The target is an archaeal HEPN domain-containing protein.

Target sequence: MSNLEEATRWLKQGERDLGAAMVLMDKEFYESACFHAQQASEKALKSLLFMKGQRTIITHSTRELFREVKKVIPEFKDLGRASMELDKHYIPPRYPDAFPSGSPFEYYTKEDADKCIKYAESILAEVRNFLAK

Starting binder: SREEYERELQELLAEIEARIPPEEQQNAIELVEAIIYYLEDYEDDDEELRNLHDFEMSLLRRVFLGE

Predicted complex (target, then binder):
């Protein structure tokens, strides 16, 4: 599989995660919408690293992935804030122990999910622009 | 194993499709298809993959079956 074919496959997976986040938001599962928005962005950022020939990508952190993307694509839009904010939602939606008490859904709002989806949309849009060339 | 997780997701999708209105079936298909691709991002024996799988299985039941 070529670098571009692998990158395209990962971006398609990211697009599916963004769709999943929107379904979950509409159904008021805001913690899960944030998790899938993080997943969409993680896969989209990985797609650019695969396009550049990287073979070993061992992190799930959107913050770290963004920094790696900037190293190989210095002109990539400054999406550091979006990547950092999304990174916060990789673990807590899935683990009650991330919170002092109760369940993860009790700590997430529609506003949280809306922000996560908008951050993911920004990241995917920029990744799309680089892969469309 | 990844193969077992994929089989369990497909079995759950079949159960969901049998129990939900036709207009919701496409949403369930799309969510399972998004989830299945996560299986490729982890090694088979990864504890995080098991935790993710358990989370996604529970999420699908809550979203579509009210459980």
């Amino acid at each position: 599989m070529s670098n571009l074919e692998e990158a395209t496959r990962w971006l398609k997976q990211g697009e599916r995660d963004l769709g999943a986040a929107m379904v979950l938001m509409d159904k008021e599962f805001y913690e899960s919408a944030c998790f899938h928005a993080q997943q969409a962005s993680e896969k989209a950022l990985k797609s650019l690293l695969f396009m550049k020939g990287q073979r070993t990508i061992i992190t799930h952190s959107t913050r770290e992935l963004f920094r790696e993307v900037k190293k190989v694509i210095p002109e990539f839009k400054d999406l550091g804030r979006a990547s950092m904010e999304l990174d916060k939602h990789y673990i807590p939606p899935r683990y009650p122990d991330a919170f002092p008490s109760g369940s993860p859904f009790e700590y997430y709002t529609k506003e949280d999910a809306d922000k996560c989806i908008k951050y993911a949309e920004s990241i995917l849009a920029e990744v799309r622009n680089f892969l469309a060339k | 194993s990844r193969e077992e997780y994929e089989r369990e997701l497909q079995e759950l999708l079949a159960e969901i499709e049998a129990r939900i209105p036709p207009e919701e079936q496409q949403n369930a298909i799309e969510l399972v298809e998004a989830i299945i691709y996560y299986l490729e991002d982890y090694e088979d024996d990864d504890e995080e993959l098991r935790n993710l799988h358990d989370f996604e299985m529970s999420l699908l039941r809550r979203v579509f079956l009210g459980e």

All structures and binding changes described here are computed predictions, not measurements.

## Trial 1: L31Q+Y37I+E48W

L31Q+Y37I+E48W is predicted to strongly destabilize binding, so the starting design remains the parent, the best design so far. In the parent, L31 on helix 2 rests against target A20 and L24, and Y37 against target Q13 and R16. On helix 3, E48 hydrogen-bonds to target Y90 and forms a salt bridge with target R94. The variant cannot be placed reliably, but a polar amide in a nonpolar patch and a lost charge pair are plausible costs.

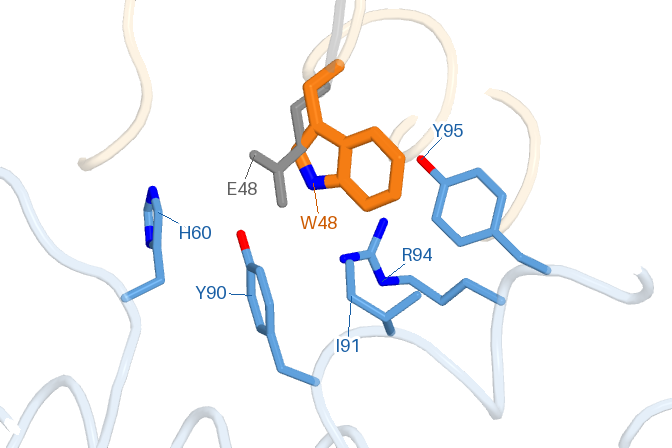
E48W overlaid on the parent's pose near target Y90 and R94, with the old side chain gray, the new one orange and target residues blue. The close-ups each come from a single predicted structure, whose polar contacts are dashed; some don't hold up in repeat predictions, and the text doesn't count them.

## Trial 2: E33K+Y42H+F55I

When E33K+Y42H+F55I is introduced, the predicted complex is much weaker, with no dependable binding geometry. Binder E33 pairs with target R16 in the parent, so lysine could turn attraction into repulsion. The other mutations shrink Y42, which hydrogen-bonds to target Y90, and remove the F55 ring from target F35 and R94. Any of them could contribute.

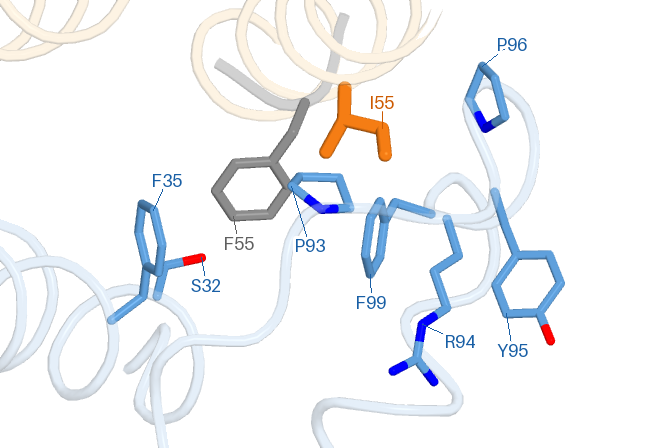
F55I among target F35, P93, R94 and F99.

## Trial 3: N27K+E30I+V63A

For the binder carrying N27K+E30I+V63A, predicted association is favored over the parent, and all three mutations carry forward. On helix 2, E30 has no lasting contact, whereas I30 lies against target G19 and V23. Binder K27 touches target V23, as the asparagine does. On helix 3, A63 keeps valine's contacts with target K27 and F29 and adds a backbone hydrogen bond to that lysine. Both the new nonpolar packing and this bond may help, though neither is tested alone.

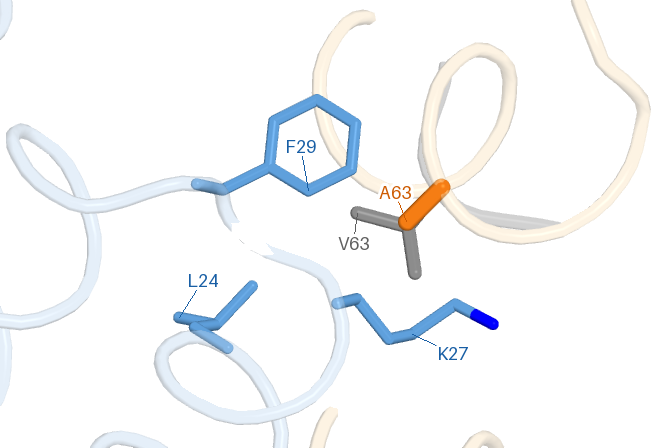
V63A beside target L24, K27 and F29.

## Trial 4: E40M+R62K

The prediction for E40M+R62K is destabilized binding, and the parent stays. Binder E40 forms a salt bridge with target R9, while the uncharged methionine finds no regular partner. K62 still leans on target F29, as arginine does, but binder L31 loses contact with target V23. The missing charge pair is a plausible cause, although its effect cannot be separated from that of R62K.

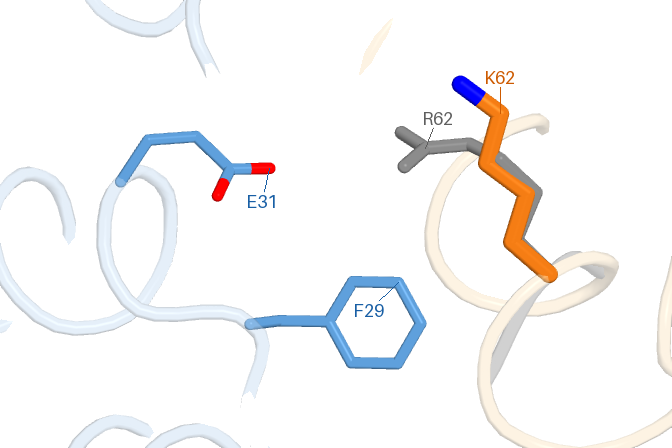
R62K beside target F29 and E31.

## Trial 5: I30T+L59V

With I30T+L59V, the modelled complex is weaker. Binder L59 reaches from helix 3 to target L24, F29 and S32, but the shorter valine reaches only S32. T30 keeps target V23 and loses G19, and binder A63 no longer packs against target K27. Both mutations trim nonpolar side chains, which probably leaves this largely hydrophobic surface less well covered.

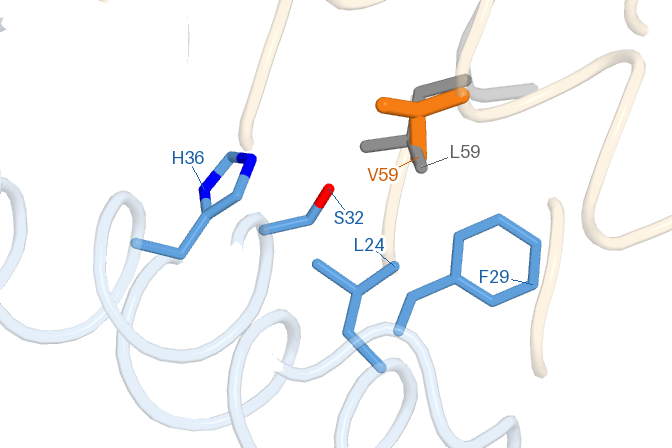
L59V near target L24, F29 and S32.

## Trial 6: K27H+N51T

For the K27H+N51T binder, predicted association is disfavored relative to the parent. Binder H27 preserves the packing against target V23. On helix 3, T51 still touches target Y95 but lacks the hydrogen bond that N51 makes to it. Threonine's polar group sits closer to the backbone and may not reach, while histidine gives up most of lysine's positive charge.

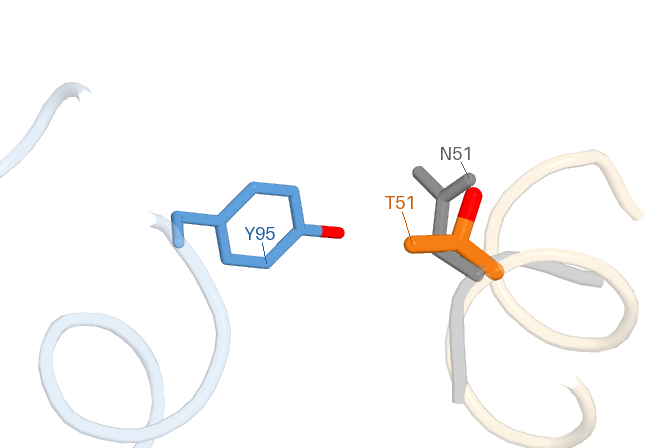
N51T beside target Y95.

## Trial 7: L59Q+R62K

L59Q+R62K is computed to be destabilizing for binding. Binder Q59 keeps target F29 and gains hydrogen bonds to target E31 and S32, but gives up target L24. K62 stays on F29, and binder A63 again loses its packing against target K27. New hydrogen bonds need not pay for lost nonpolar contact, because polar groups must shed water to form them. R62K, shared with trial 4, may also carry a cost.

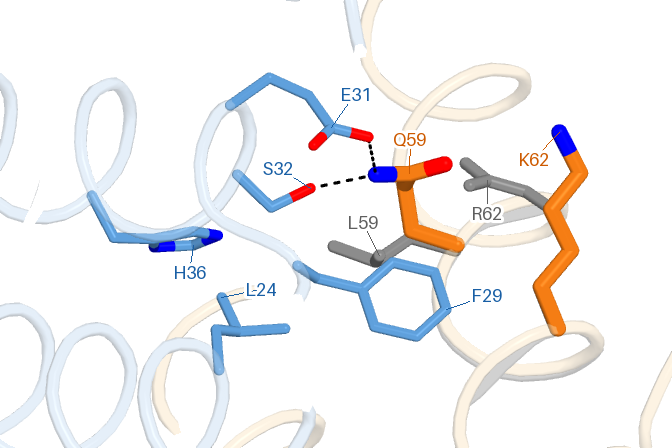
L59Q+R62K near target L24, F29, E31 and S32.

## Trial 8: I30R+E48F+F55I

When I30R+E48F+F55I is introduced, the complex is expected to be far weaker. Binder R30 only grazes target V23. F48 settles on target P93, giving up glutamate's hydrogen bond to target Y90 and salt bridge to R94. I55 meets target F99 instead of S32, F35 and R94, and binder N51 loses its hydrogen bond to target Y95. New hydrogen bonds from binder Y37 and Y42 to target R16 and H60, respectively, apparently cannot compensate.

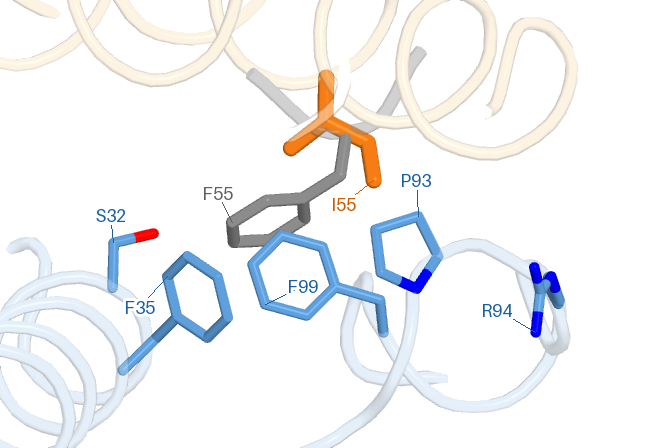
F55I near target S32, F35, R94 and F99.

## Trial 9: Y37D+D54Q+Y56 position

For the binder carrying Y37D+D54Q+E56Y, modelled association is favored, and this variant becomes the parent. D37 keeps contact with target Q13 and adds a salt bridge to target R16. Y56 preserves glutamate's hydrogen bond to target H36 while also packing against target P93, which binder L52 and F55 now touch too. Binder position 54 has no persistent contact before or after.

Charge pairing and fuller coverage of the proline plausibly outweigh the losses: binder I30, A34 and E40 let go of target V23, R16 and R9, respectively.

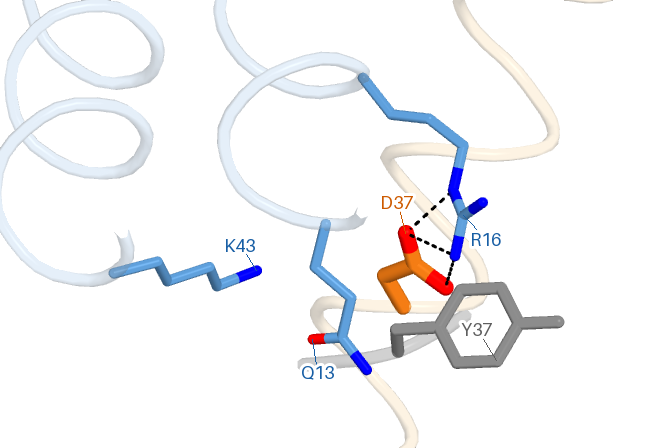
Y37D near target Q13, R16 and K43.

## Trial 10: E24R+D41P+L59F

The prediction for E24R+D41P+L59F is severely destabilized binding, with no trustworthy placement on the target. Arginine would remove the salt bridge from binder E24 to target K27, although it might suit nearby target D26. Binder D41 has no stable contact in this parent, but proline could disrupt helix 2. Phenylalanine may also fit poorly where L59 meets target L24 and F29.

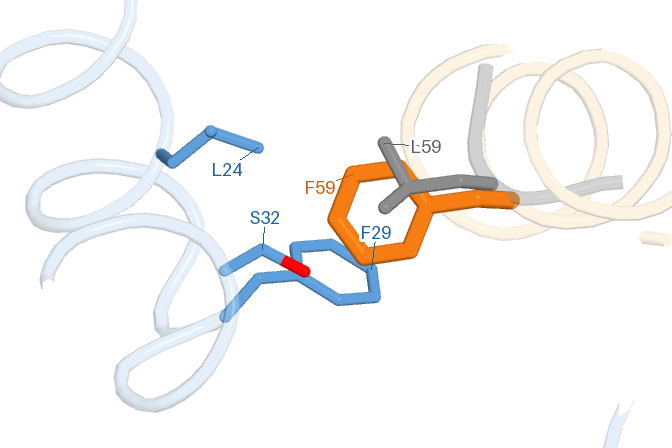
L59F overlaid on the parent's pose near target L24, F29 and S32.

## Trial 11: Y38L+D41E

With Y38L+D41E, the predicted complex is tighter, and both helix 2 mutations pass into the parent. Y38 touches target F35 and P93, whereas L38 keeps only F35. Binder E41 comes close to target E42, a like charge, and binder Y42 regains its hydrogen bond to target Y90. The contacts at the mutated positions do not explain the gain, since less packing and neighboring negative charges would normally count against it.

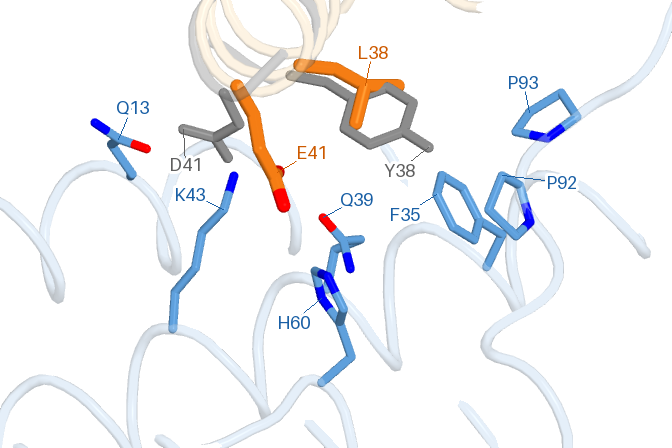
Y38L+D41E near target F35, Q39, K43 and P93.

## Trial 12: L31Y+L52F

For the L31Y+L52F binder, predicted association is strongly disfavored, and no reliable complex emerges. In the parent, L31 sits against target A20 and L24, and L52 against target P93. Both mutations put a bulky ring where a leucine already fits, so crowding is a reasonable, though unconfirmed, explanation.

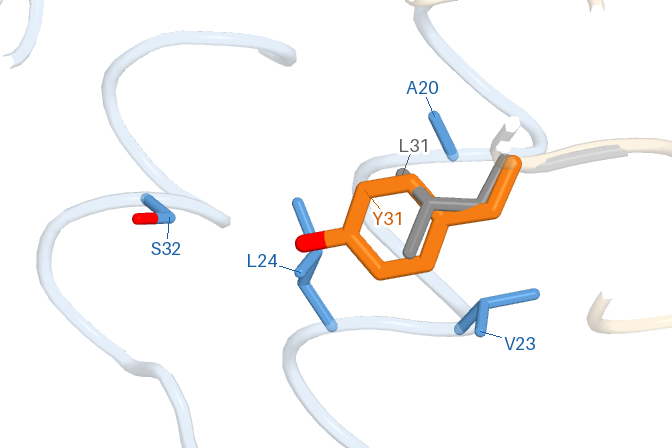
L31Y overlaid on the parent's pose near target A20, V23 and L24.

## Trial 13: I30A+E41K+A63G

I30A+E41K+A63G is computed to be highly destabilizing for binding, and the binder docks differently. Position 30 moves from target G19 to Y95, while position 63 leaves target K27 and F29 and merely brushes F99 and P100. Binder K41 forms a salt bridge with target E64 and a backbone hydrogen bond to target R63. These bonds belong to another arrangement, so they do not show whether lysine would help beside target E42.

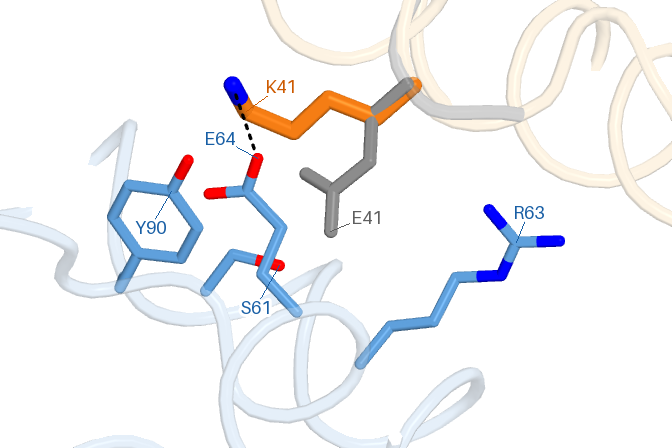
E41K near target S61, R63 and E64, with the parent overlaid on the variant's pose.

## Trial 14: Y42F+L52T+A63S

When Y42F+L52T+A63S is introduced, the modelled complex is much weaker and its geometry uncertain. Binder F42 lacks the hydroxyl available for bonding to target Y90. The other mutations add hydroxyls at packing sites, where L52 meets target P93 and A63 meets target K27 and F29. Added polarity there may be costly, but the effects cannot be separated.

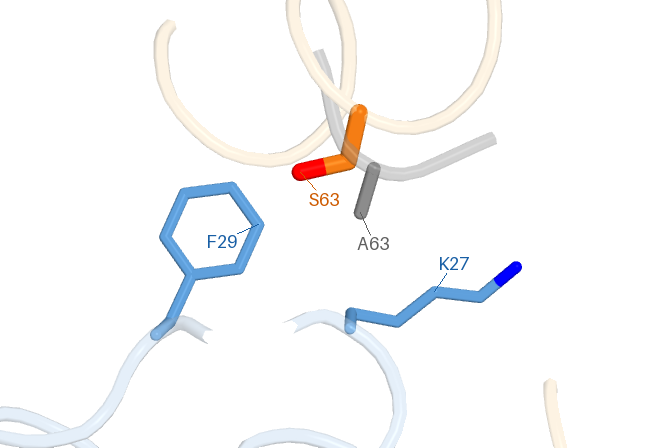
A63S overlaid on the parent's pose beside target K27 and F29.

## Trial 15: L52F+F55T

For the binder carrying L52F+F55T, predicted association is less favorable than for the parent. F52 retains target P93, but T55 loses it and only skims target R94 and P96. Binder Y42 loses its hydrogen bond to target Y90, while L38 and Y56 gain packing against target Q39 and H36, respectively. Losing the ring at 55 seems the likelier cost. Because F52 can be accommodated here, suspicion in trial 12 shifts toward L31Y.

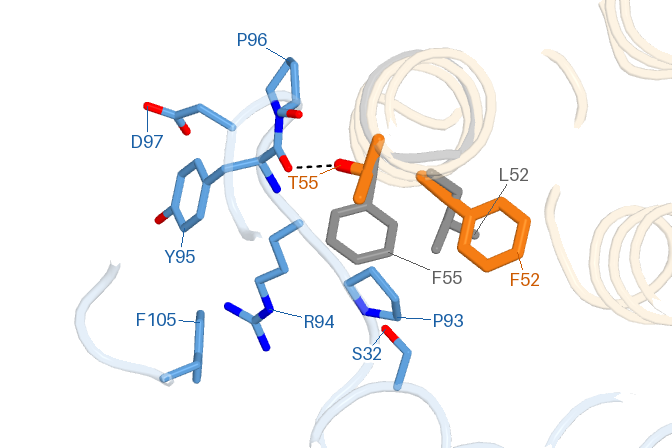
L52F+F55T near target P93, R94 and P96.

## Trial 16: L31F+Y42I+E48W

L31F+Y42I+E48W is predicted to destabilize binding sharply, leaving no credible bound arrangement. A ring again replaces binder L31 beside target A20 and L24. The isoleucine side chain cannot hydrogen-bond to target Y90, and tryptophan cannot form a salt bridge with target R94. As in trial 1, binder positions 31 and 48 change together, so neither can take sole blame.

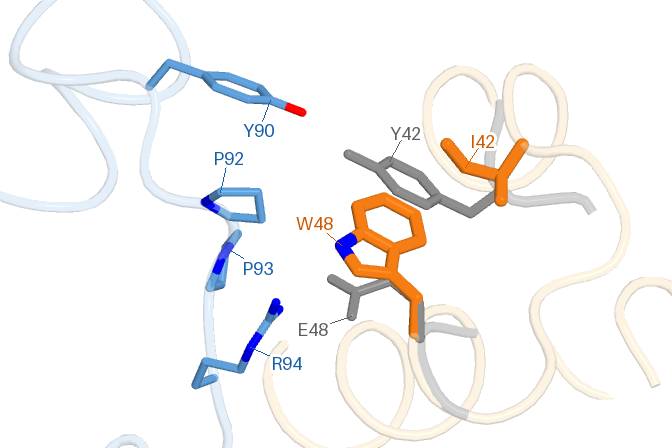
Y42I+E48W overlaid on the parent's pose near target Y90, P93 and R94.

## Trial 17: F55L+Y56W

With F55L+Y56W, the computed complex is weaker. Binder L55 contacts target Y95 and F99 in place of P93. W56 holds no consistent contact, giving up both P93 and the hydrogen bond to target H36, and binder Y42 loses its bond to target Y90. The parent's two rings appear to offer a specific fit that hydrophobicity or size alone does not supply.

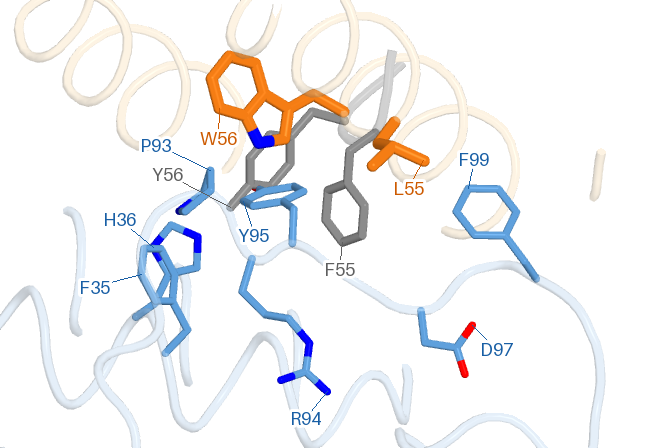
F55L+Y56W near target H36, P93, Y95 and F99.

## Trial 18: S1G+Y42M+L52V

For the S1G+Y42M+L52V binder, predicted association is on par with the parent, which is kept. Position 1, in a loop, has no regular target contact either way, and V52 still touches target P93. M42 loses the hydrogen bond to target Y90, and binder E48 loses its salt bridge to target R94, so neither bond appears indispensable. Other shifts may compensate: binder E33, L38 and E41 gain packing against target R16, P93 and W10, respectively, and E41 no longer sits close to target E42.

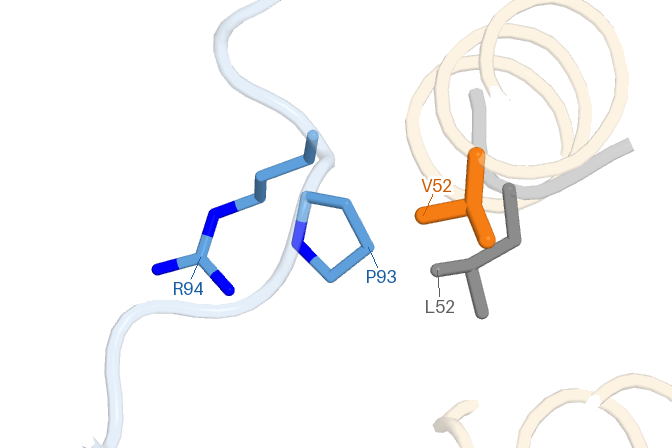
L52V beside target P93 and R94.

## The resulting design

The best design comes from trial 11 and carries N27K+E30I+Y37D+Y38L+D41E+D54Q+E56Y+V63A. Its interface is modelled with confidence, and its predicted binding is far better than that of the starting design.

Final binder: SREEYERELQELLAEIEARIPPEEQQKAIILVEAIIDLLEEYEDDDEELRNLHQFYMSLLRRAFLGE

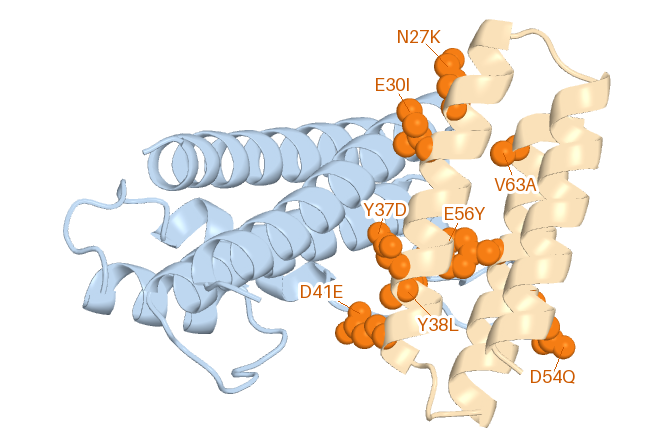
The final complex, with the target pale blue, the binder pale orange and side chains that differ from the start as orange spheres.

On binder helix 2, the predictions favor aliphatic side chains: I30 on target G19, L31 on target A20 and L24, and L38 on target F35. Complementary charges accompany them, with binder D37 paired to target R16, binder K27 to target D26, and binder E24 to target K27.

On helix 3, they favor covering target P93 with a nonpolar residue at 52, phenylalanine at 55 and tyrosine at 56, which also hydrogen-bonds to target H36. Leucine at 59 and alanine at 63 suit the patch around target F29. Glutamate at 48, facing target R94, is a safer choice than an aromatic residue, while position 42 can take methionine in at least one combination.

Because every trial combines mutations, these preferences are inferences. The predictions argue against polar or aromatic replacements at binder positions 31 and 59, shorter side chains at 30 and 59, removing the ring at 55, proline within helix 2, and reversing charges that already have a partner on the target.